# A Nanobody Against Nicotinamidase-Related Amidase, Substitution by Substitution

The target is the nicotinamidase-related amidase from Actinomycetes.

Target sequence: MTHTDRVGTTTLLEIDWQNWIADIGHDRSAADRAREVRHAARVRGWPVVCTRYLSRDPADQPRFDPDSPAASFLTGLGPEPGDPVVTKHDRDIFDVPETASVLARLGTDRLVLTGVMTDHGVALAARAAAARGLAVTVVADACAATSAGAHDDTLAGLRAAGAQVLGTAELVSR

Starting nanobody, numbered sequentially along the chain: QVQLQESGGGLVQAGGSLRLSCAASGSVSSNFFMGWYRQAPGKQREFVAISNRKNTEYAGSVKGRFTISRDNAKNTVYLQMNSLEPEDTAVYYCNVMTFPDNYWGQGTQVTVSA

Here is the predicted structure of the unmutated complex.
Amino acid sequence: MTHTDRVGTTTLLEIDWQNWIADIGHDRSAADRAREVRHAARVRGWPVVCTRYLSRDPADQPRFDPDSPAASFLTGLGPEPGDPVVTKHDRDIFDVPETASVLARLGTDRLVLTGVMTDHGVALAARAAAARGLAVTVVADACAATSAGAHDDTLAGLRAAGAQVLGTAELVSR
Amino acid sequence: QVQLQESGGGLVQAGGSLRLSCAASGSVSSNFFMGWYRQAPGKQREFVAISNRKNTEYAGSVKGRFTISRDNAKNTVYLQMNSLEPEDTAVYYCNVMTFPDNYWGQGTQVTVSA
Repeated sequence: MTHTDRVGTTTLLEIDWQNWIADIGHDRSAADRAREVRHAARVRGWPVVCTRYLSRDPADQPRFDPDSPAASFLTGLGPEPGDPVVTKHDRDIFDVPETASVLARLGTDRLVLTGVMTDHGVALAARAAAARGLAVTVVADACAATSAGAHDDTLAGLRAAGAQVLGTAELVSR
Repeated sequence: QVQLQESGGGLVQAGGSLRLSCAASGSVSSNFFMGWYRQAPGKQREFVAISNRKNTEYAGSVKGRFTISRDNAKNTVYLQMNSLEPEDTAVYYCNVMTFPDNYWGQGTQVTVSA
């Protein structure tokens, strides 16, 4: 917290809180924790960026069309006016050039992650952000994976790689 | 891994009805989208209907004529097809929308004669 340890803007990055993905994760309460984290982010003035996955295959209409109920954001986890939305067609949001541009415009030095799935898009985003010199925090109970085991193993790997891993209660009490 | 078995296809005259069934080999949570796609000869597979506990969606071409329903106790999804037209002729595939990939059945033929 000294001048030599300058802290820039913290940005909340919410990974793929879409109907067809979110409710099949190992911990369905993770969405409620993500809403709590979003509320805390708003109070603190942290920008919120939403990602979504869309299929490139028009025949897969429920995942191709952003207006399909399956591809739509969960209530309370979609973009509000002014929130950037970054659309990806693969797993890693940082493969989309817009991601880096959005974070740079926001002045982001720290990235706080919530989302689904812990062991896929969340982990990829966390590692890619760290490789770009961003401080990374993953909010463990505001993420869900394909299984509890995959969730726990992935978070342990991210912590060993230097990410901060903490719970919603700890985050919001600061 | 879930296996899907479709049944109920057949030949029907235009204006008629059919009910398709798809049984899953194991329990599929009601939170997963299950549904139906179809493929006519020489065409790309296309979406027909999907449903989970909270949401139901139909392709525009079948809305009002087709109804998807589910019996979670039997791990089965149904497609009630009314007012069938010749353009509804296709192989109908059952689908479970999973992560990362979908599961598909083997298909059941529906043929609608003029």

Every structure and every binding effect described here is a computed prediction, not a measurement.

## 1. F32T, F33I and I50E

Two substitutions fall in CDR1 and one in CDR2. In the starting nanobody, F32 packs on the target's I24, F33 on its W20 and A70, and I50 on its P62.

The variant is predicted to bind better and becomes the template. T32 makes no lasting contact, while I33 packs on W20 and I24. E50 stays against P62 and adds a salt bridge with R63. That charge pairing may contribute, but the three changes cannot be separated.

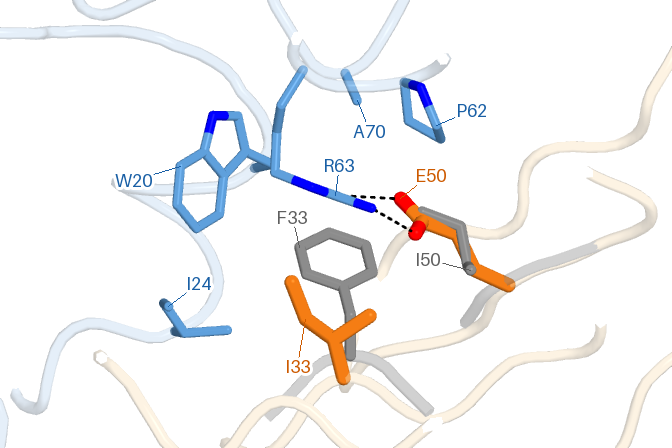
F33I and I50E, with the old binder laid onto the new pose, near target residues W20, I24, P62, R63 and A70; old side chains are gray, new ones orange and target residues blue. Throughout, dashed lines are the polar contacts of just the one model drawn; the description keeps to bonds found in a majority of the models.

## 2. N31D and R53E

N31 in CDR1 packs on the target's I24. R53 in CDR2 makes a backbone H-bond to D23 and lies against R28, a residue of like charge.

Together these substitutions are predicted to be severely harmful, and the template stays. The modelled complex is too uncertain for its contacts to be read. Both changes add negative charge near the target's D23, so repulsion is a possible reason.

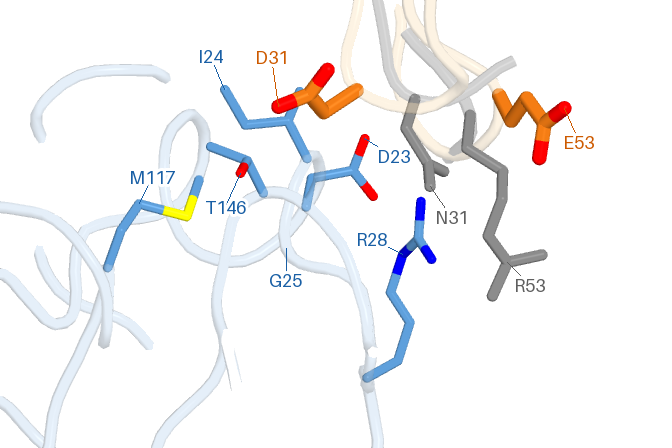
N31D and R53E, with the variant laid onto the earlier design's pose, near target residues D23, I24, G25, R28, M117 and T146.

## 3. N52Y and M97V

N52 in CDR2 H-bonds to the target's D23. M97 in CDR3 packs on W20 and R63.

Predicted affinity decreases, so the template is kept. Y52 packs on W20 and D23 but no longer has the H-bond, and V97 has no stable contact with the target. Valine is shorter than methionine, which may explain the lost packing; which change matters more is unresolved.

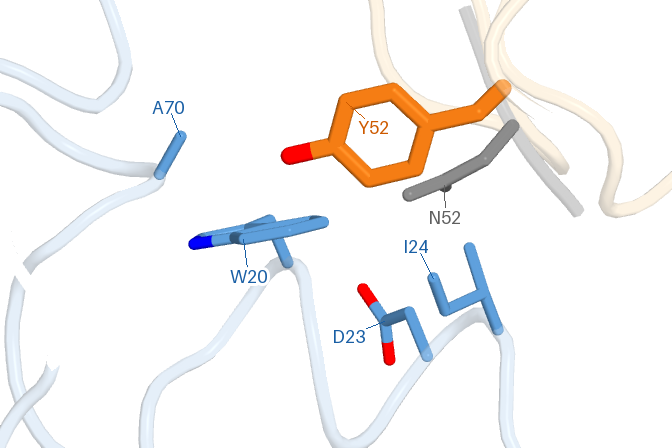
N52Y near target residues W20, D23, I24 and A70.

## 4. I33V and P100Q

I33 in CDR1 packs on the target's W20 and I24. P100 in CDR3 packs on R91 and H120.

This pair is predicted to be harmless, with binding about the same; the template does not change. V33 touches W20 and I24 only lightly, and Q100 keeps H120 but loses R91. Nearby, F99 gains packing on I21. Valine is still hydrophobic, which may be why so little is lost.

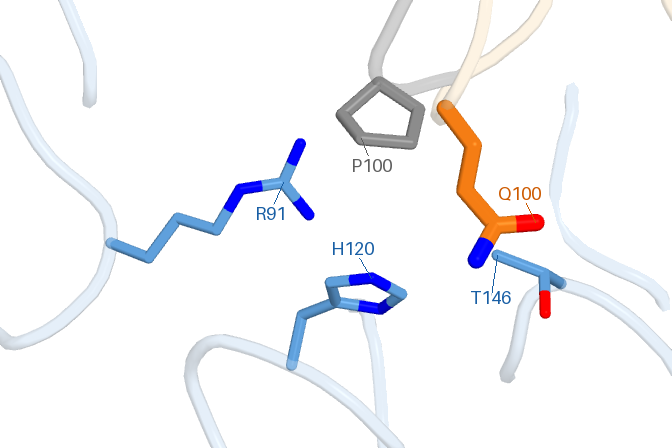
P100Q near target residues R91, H120 and T146.

## 5. E50L, N55L and E57L

All three positions are in CDR2. E50 packs on the target's P62 and forms a salt bridge with R63, N55 grazes D23, and E57 packs on P62.

The variant is predicted to bind worse and is set aside. L50 still packs on P62, L55 reaches W20 and A70, and L57 moves to P69 and A70. Hydrophobic contact is therefore plentiful, but the charge facing R63 is gone, a plausible though unisolated cause.

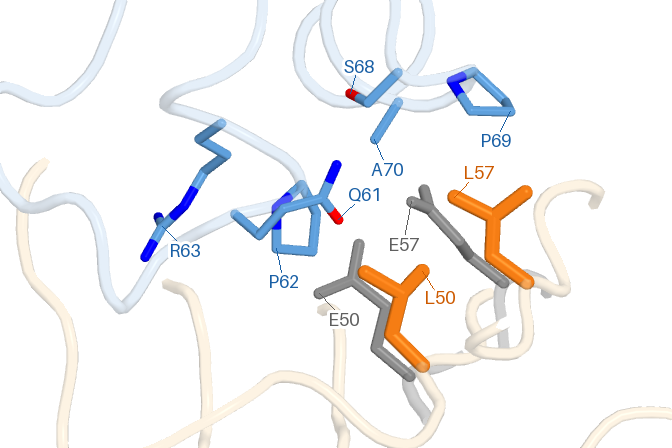
E57L and E50L near target residues Q61, P62, R63, S68, P69 and A70.

## 6. I33D, E57L and F99E

I33 packs on the target's W20 and I24, and E57 on P62. F99 in CDR3 packs broadly, on W20, I24, M117, H120 and T146.

The combination is predicted to be severely harmful, and the template stands. No contacts can be read with confidence from the model. Two hydrophobic side chains have become acids where the template packs against largely nonpolar surface, which probably costs binding.

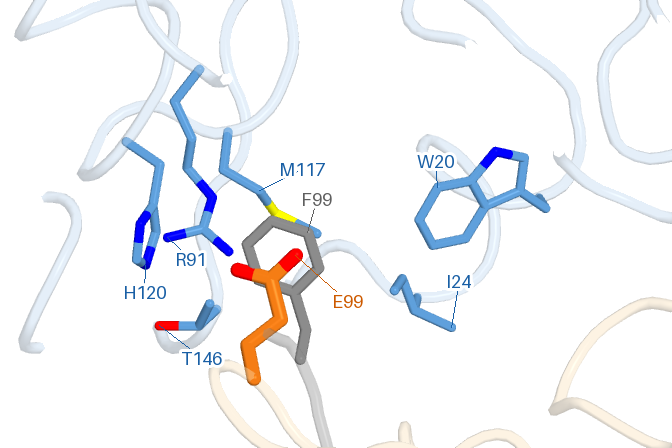
F99E, with the variant laid onto the earlier design's pose, near target residues W20, I24, R91, M117, H120 and T146.

## 7. N52D

This is a single substitution in CDR2, where N52 H-bonds to the target's D23.

Predicted affinity falls sharply, and the template is retained. The model gives no trustworthy placement for D52. The new side chain is close to the old one in size but negatively charged, so repulsion from D23 is the likely reason.

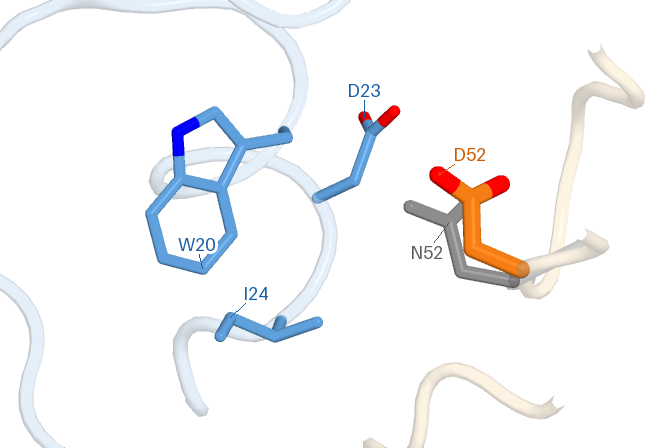
N52D near target residues W20, D23 and I24.

## 8. F99S

F99 is changed alone. In the template it packs on the target's W20, I24, M117, H120 and T146.

The variant is predicted to bind worse, so F99 stays in the template. S99 packs only on I24, and neighboring P100 loses its contact with R91. Serine is probably too small to cover the surface that the phenylalanine ring fills.

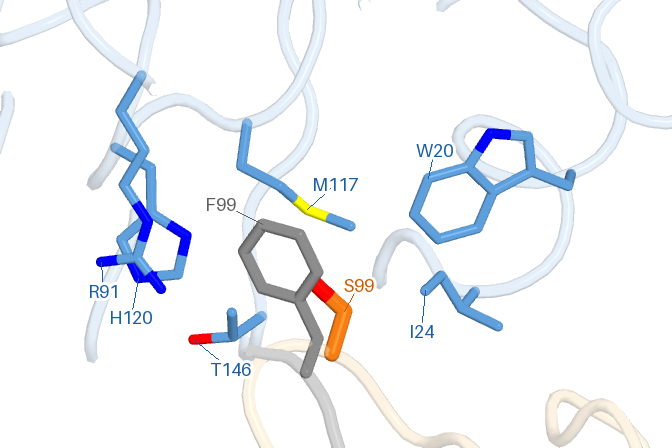
F99S near target residues W20, I24, R91, M117, H120 and T146.

## 9. N31K and E57D

N31 packs on the target's I24, and E57 packs on P62.

This pair is predicted to be harmful, and the template carries on unchanged. K31 lightly touches I24, G25, H26 and T146, while D57 trades P62 for P69. These contacts do not clearly explain the loss.

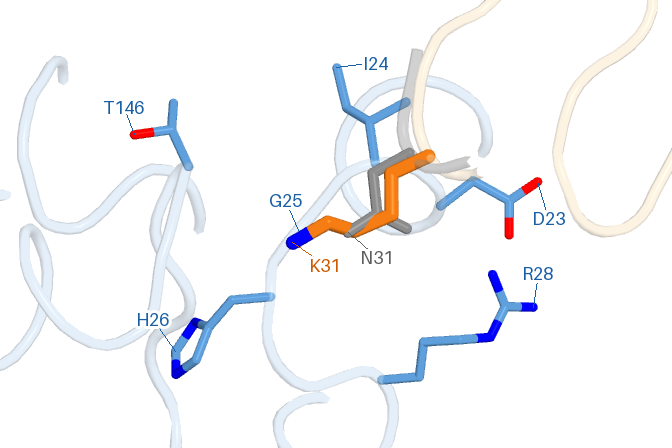
N31K near target residues D23, I24, G25, H26, R28 and T146.

## 10. R53P

R53, changed alone, makes a backbone H-bond to the target's D23 and packs on R28 despite their like charges.

The substitution is predicted to be helpful, and the variant becomes the template. P53 packs on I24 and gives up the backbone H-bond; P100 also loses R91. Relief from the like charge at R28 may outweigh what is lost.

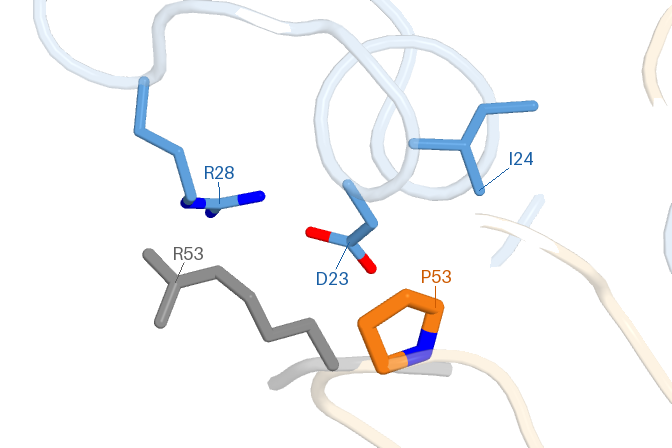
R53P near target residues D23, I24 and R28.

## 11. N31A, I33D and E50P

N31 packs on the target's I24, I33 on W20 and I24, and E50 on P62, with a salt bridge to R63.

The variant is predicted to bind far worse, leaving the template as it was. The binder shifts on the target. A31 packs on T146, D33 packs on W20 and forms a salt bridge with R63, and P50 finds no stable contact. Y37 loses an H-bond to R63, and N52 loses its packing on D23. D33's new charge pairing apparently does not make up for these losses.

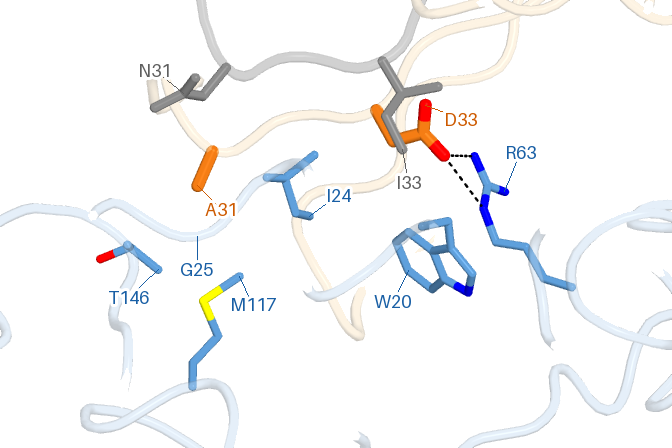
I33D and N31A near target residues W20, I24, G25, R63, M117 and T146.

## 12. E57W and M97E

E57 only brushes the target's P62, S68, P69 and A70. M97 packs on W20.

Predicted affinity drops greatly, so the template is kept. W57 packs on P69 and A70, but E97 has no lasting contact. Swapping hydrophobic methionine for a charged side chain probably sacrifices the packing on W20, though the pair does not prove which change is at fault.

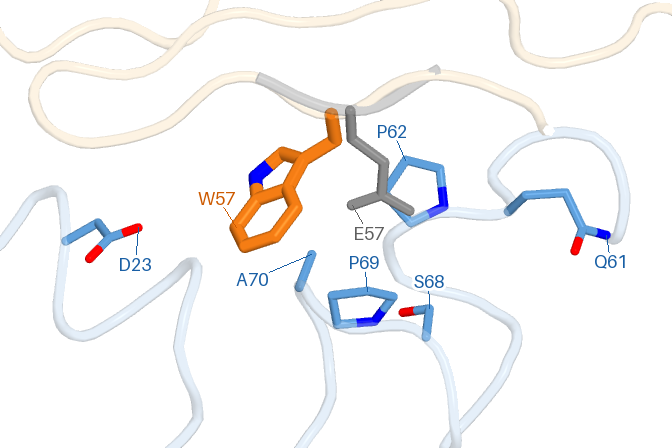
E57W near target residues D23, Q61, P62, S68, P69 and A70.

## 13. N55L and E57F

N55 H-bonds to the target's D23, and E57 brushes P62, S68, P69 and A70.

The variant is predicted to bind better and becomes the template. L55 packs on N19 and D23 and makes a backbone H-bond to D23; K54 gains one too. N52 loses its H-bond to D23. F57 packs on P69 and A70, a sensible match of hydrophobic surfaces. Yet L57 and W57 packed there in weaker combinations, so this contact cannot be the whole explanation.

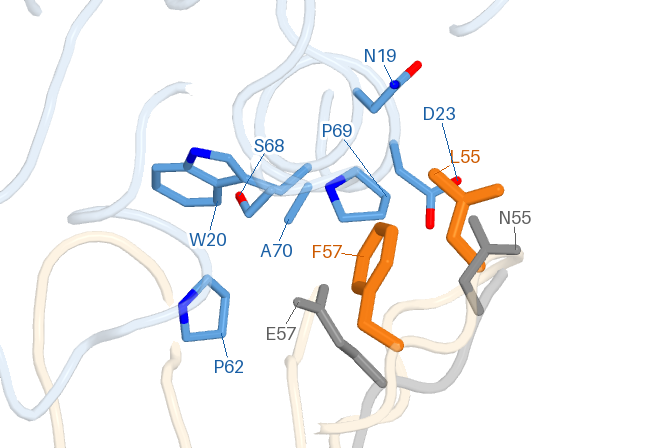
E57F and N55L near target residues N19, W20, D23, P62, S68, P69 and A70.

## 14. I33V and E50W

I33 packs on the target's W20 and I24. E50 packs on P62 and holds the salt bridge with R63.

These substitutions are predicted to be severely harmful, and the template remains. V33 barely reaches I24. W50 packs widely, on W20, P62, R63 and A70, but cannot form the salt bridge. Since I33V was harmless alongside P100Q, the lost charge at position 50 is the likelier problem, without being proven.

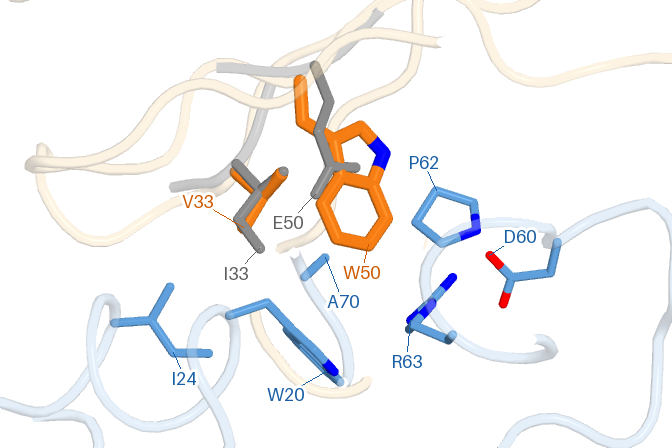
E50W and I33V near target residues W20, I24, D60, P62, R63 and A70.

## 15. K54R and F57Y

K54 in CDR2 makes a backbone H-bond to the target's D23 and packs on D23 and R28. F57 packs on P69 and A70.

Predicted binding is essentially unchanged, and the template stays in place. R54 keeps the backbone H-bond and its packing on R28, and Y57 keeps both of F57's contacts. One substitution preserves positive charge and the other an aromatic ring, which plausibly explains the neutral result.

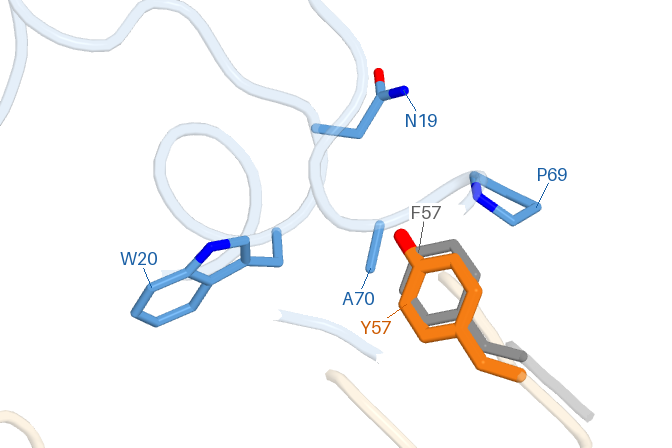
F57Y near target residues N19, W20, P69 and A70.

## 16. N31E, I33L and L55Y

N31 packs on the target's I24, and I33 on W20 and I24. L55 packs on N19 and D23, with a backbone H-bond to D23.

The trio is predicted to be severely harmful and is not carried forward. The modelled interface is too unsure to show what replaces the old contacts, so no one change can be blamed.

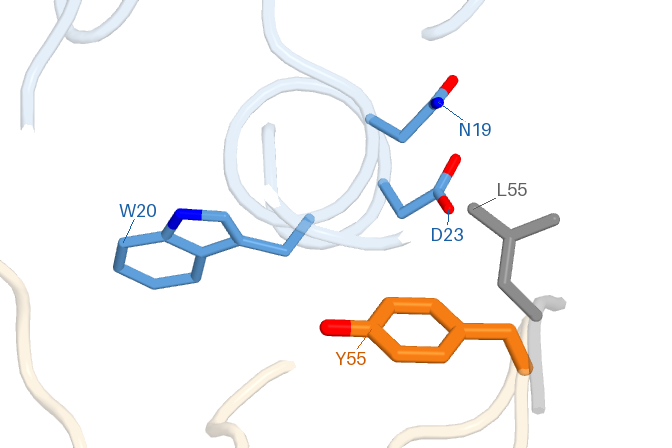
L55Y near target residues N19, W20 and D23.

## 17. F57Y and F99D

F57 packs on the target's P69 and A70. F99 packs on W20, I24, M117, H120 and T146.

The variant is predicted to bind worse, and the template holds. Y57 repeats F57's contacts. D99 forms a salt bridge with R91 and an H-bond to H120, but the broad packing is gone. Those polar contacts probably do not repay the loss of the ring.

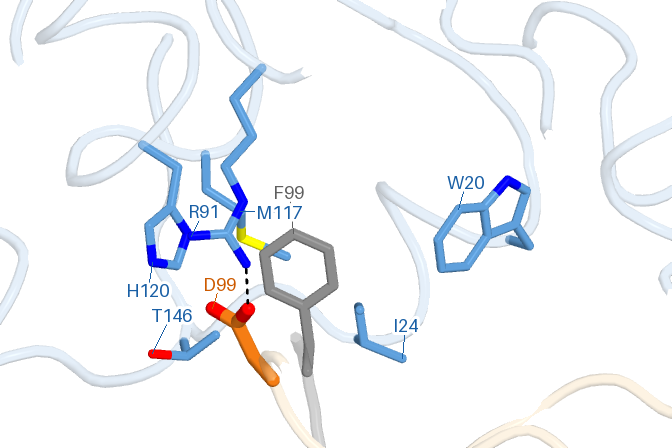
F99D near target residues W20, I24, R91, M117, H120 and T146.

## 18. P53R and N95W

P53 packs on the target's D23 and I24. N95 in CDR3 has no stable target contact.

Predicted affinity increases, and this variant becomes the template. R53 regains the backbone H-bond to D23, and its side chain H-bonds to the backbone of G25. W95 packs on R63, while E50 loses P62 and M97 loses R63. The large aromatic W95 may help by adding surface, but the two gains cannot be told apart.

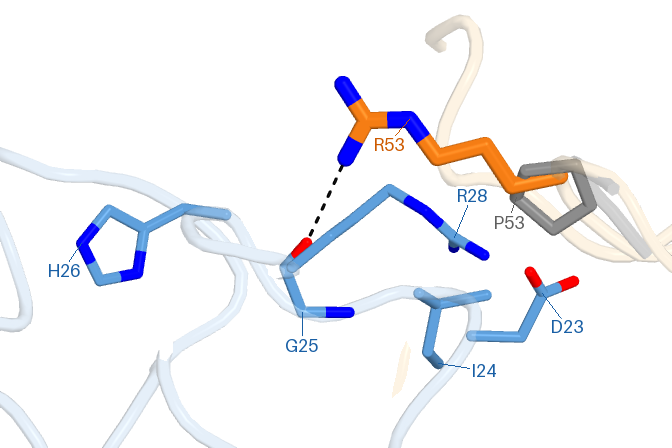
P53R near target residues D23, I24, G25, H26 and R28.

## The overall best design

The variant from trial 18 is the best of the series, and is predicted to bind far better than the starting nanobody.

Final sequence: QVQLQESGGGLVQAGGSLRLSCAASGSVSSNTIMGWYRQAPGKQREFVAESNRKLTFYAGSVKGRFTISRDNAKNTVYLQMNSLEPEDTAVYYCWVMTFPDNYWGQGTQVTVSA

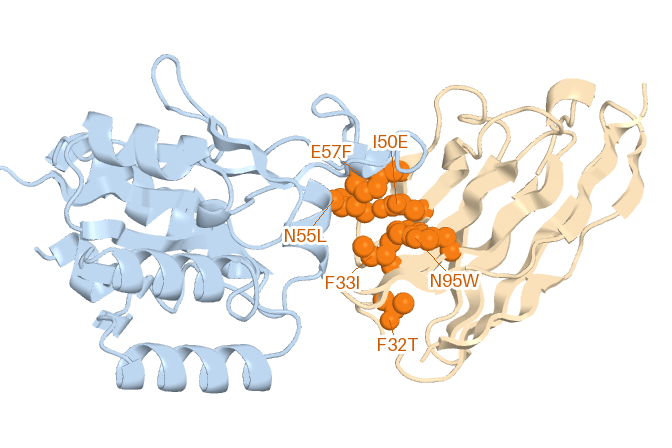
The whole final complex, with the target pale blue, the binder pale orange, and the side chains that differ from the start as orange spheres.

## What this target wants from a binder

The predictions favor a hydrophobic core around the target's W20 and I24. F99 is its clearest anchor: serine alone weakens predicted binding, and acids there appear only in losing variants. Position 33 favors isoleucine, with valine tolerated in one pair; aspartate is best avoided. M97 adds packing on W20, and both replacements come with losses.

Charge matters at the edges. E50 pairs with the target's R63, and every variant that removes it is predicted to bind worse, though always alongside other changes. Near the target's D23, keep N52 neutral: N52D alone is severely harmful.

Along P69 and A70, position 57 favors phenylalanine, with tyrosine a likely equal. Leucine at 55 suits the final design, but it also appears in a losing trio, so its value depends on its surroundings. The same is true of position 53, where proline and arginine each do well in different templates. W95 is promising but untested alone.

N31 is best left in place, since all its replacements sit in losing combinations, though none isolates it. Above all, the predictions advise against putting acids into the hydrophobic core or beside D23, and against trading the charge at position 50 for extra packing.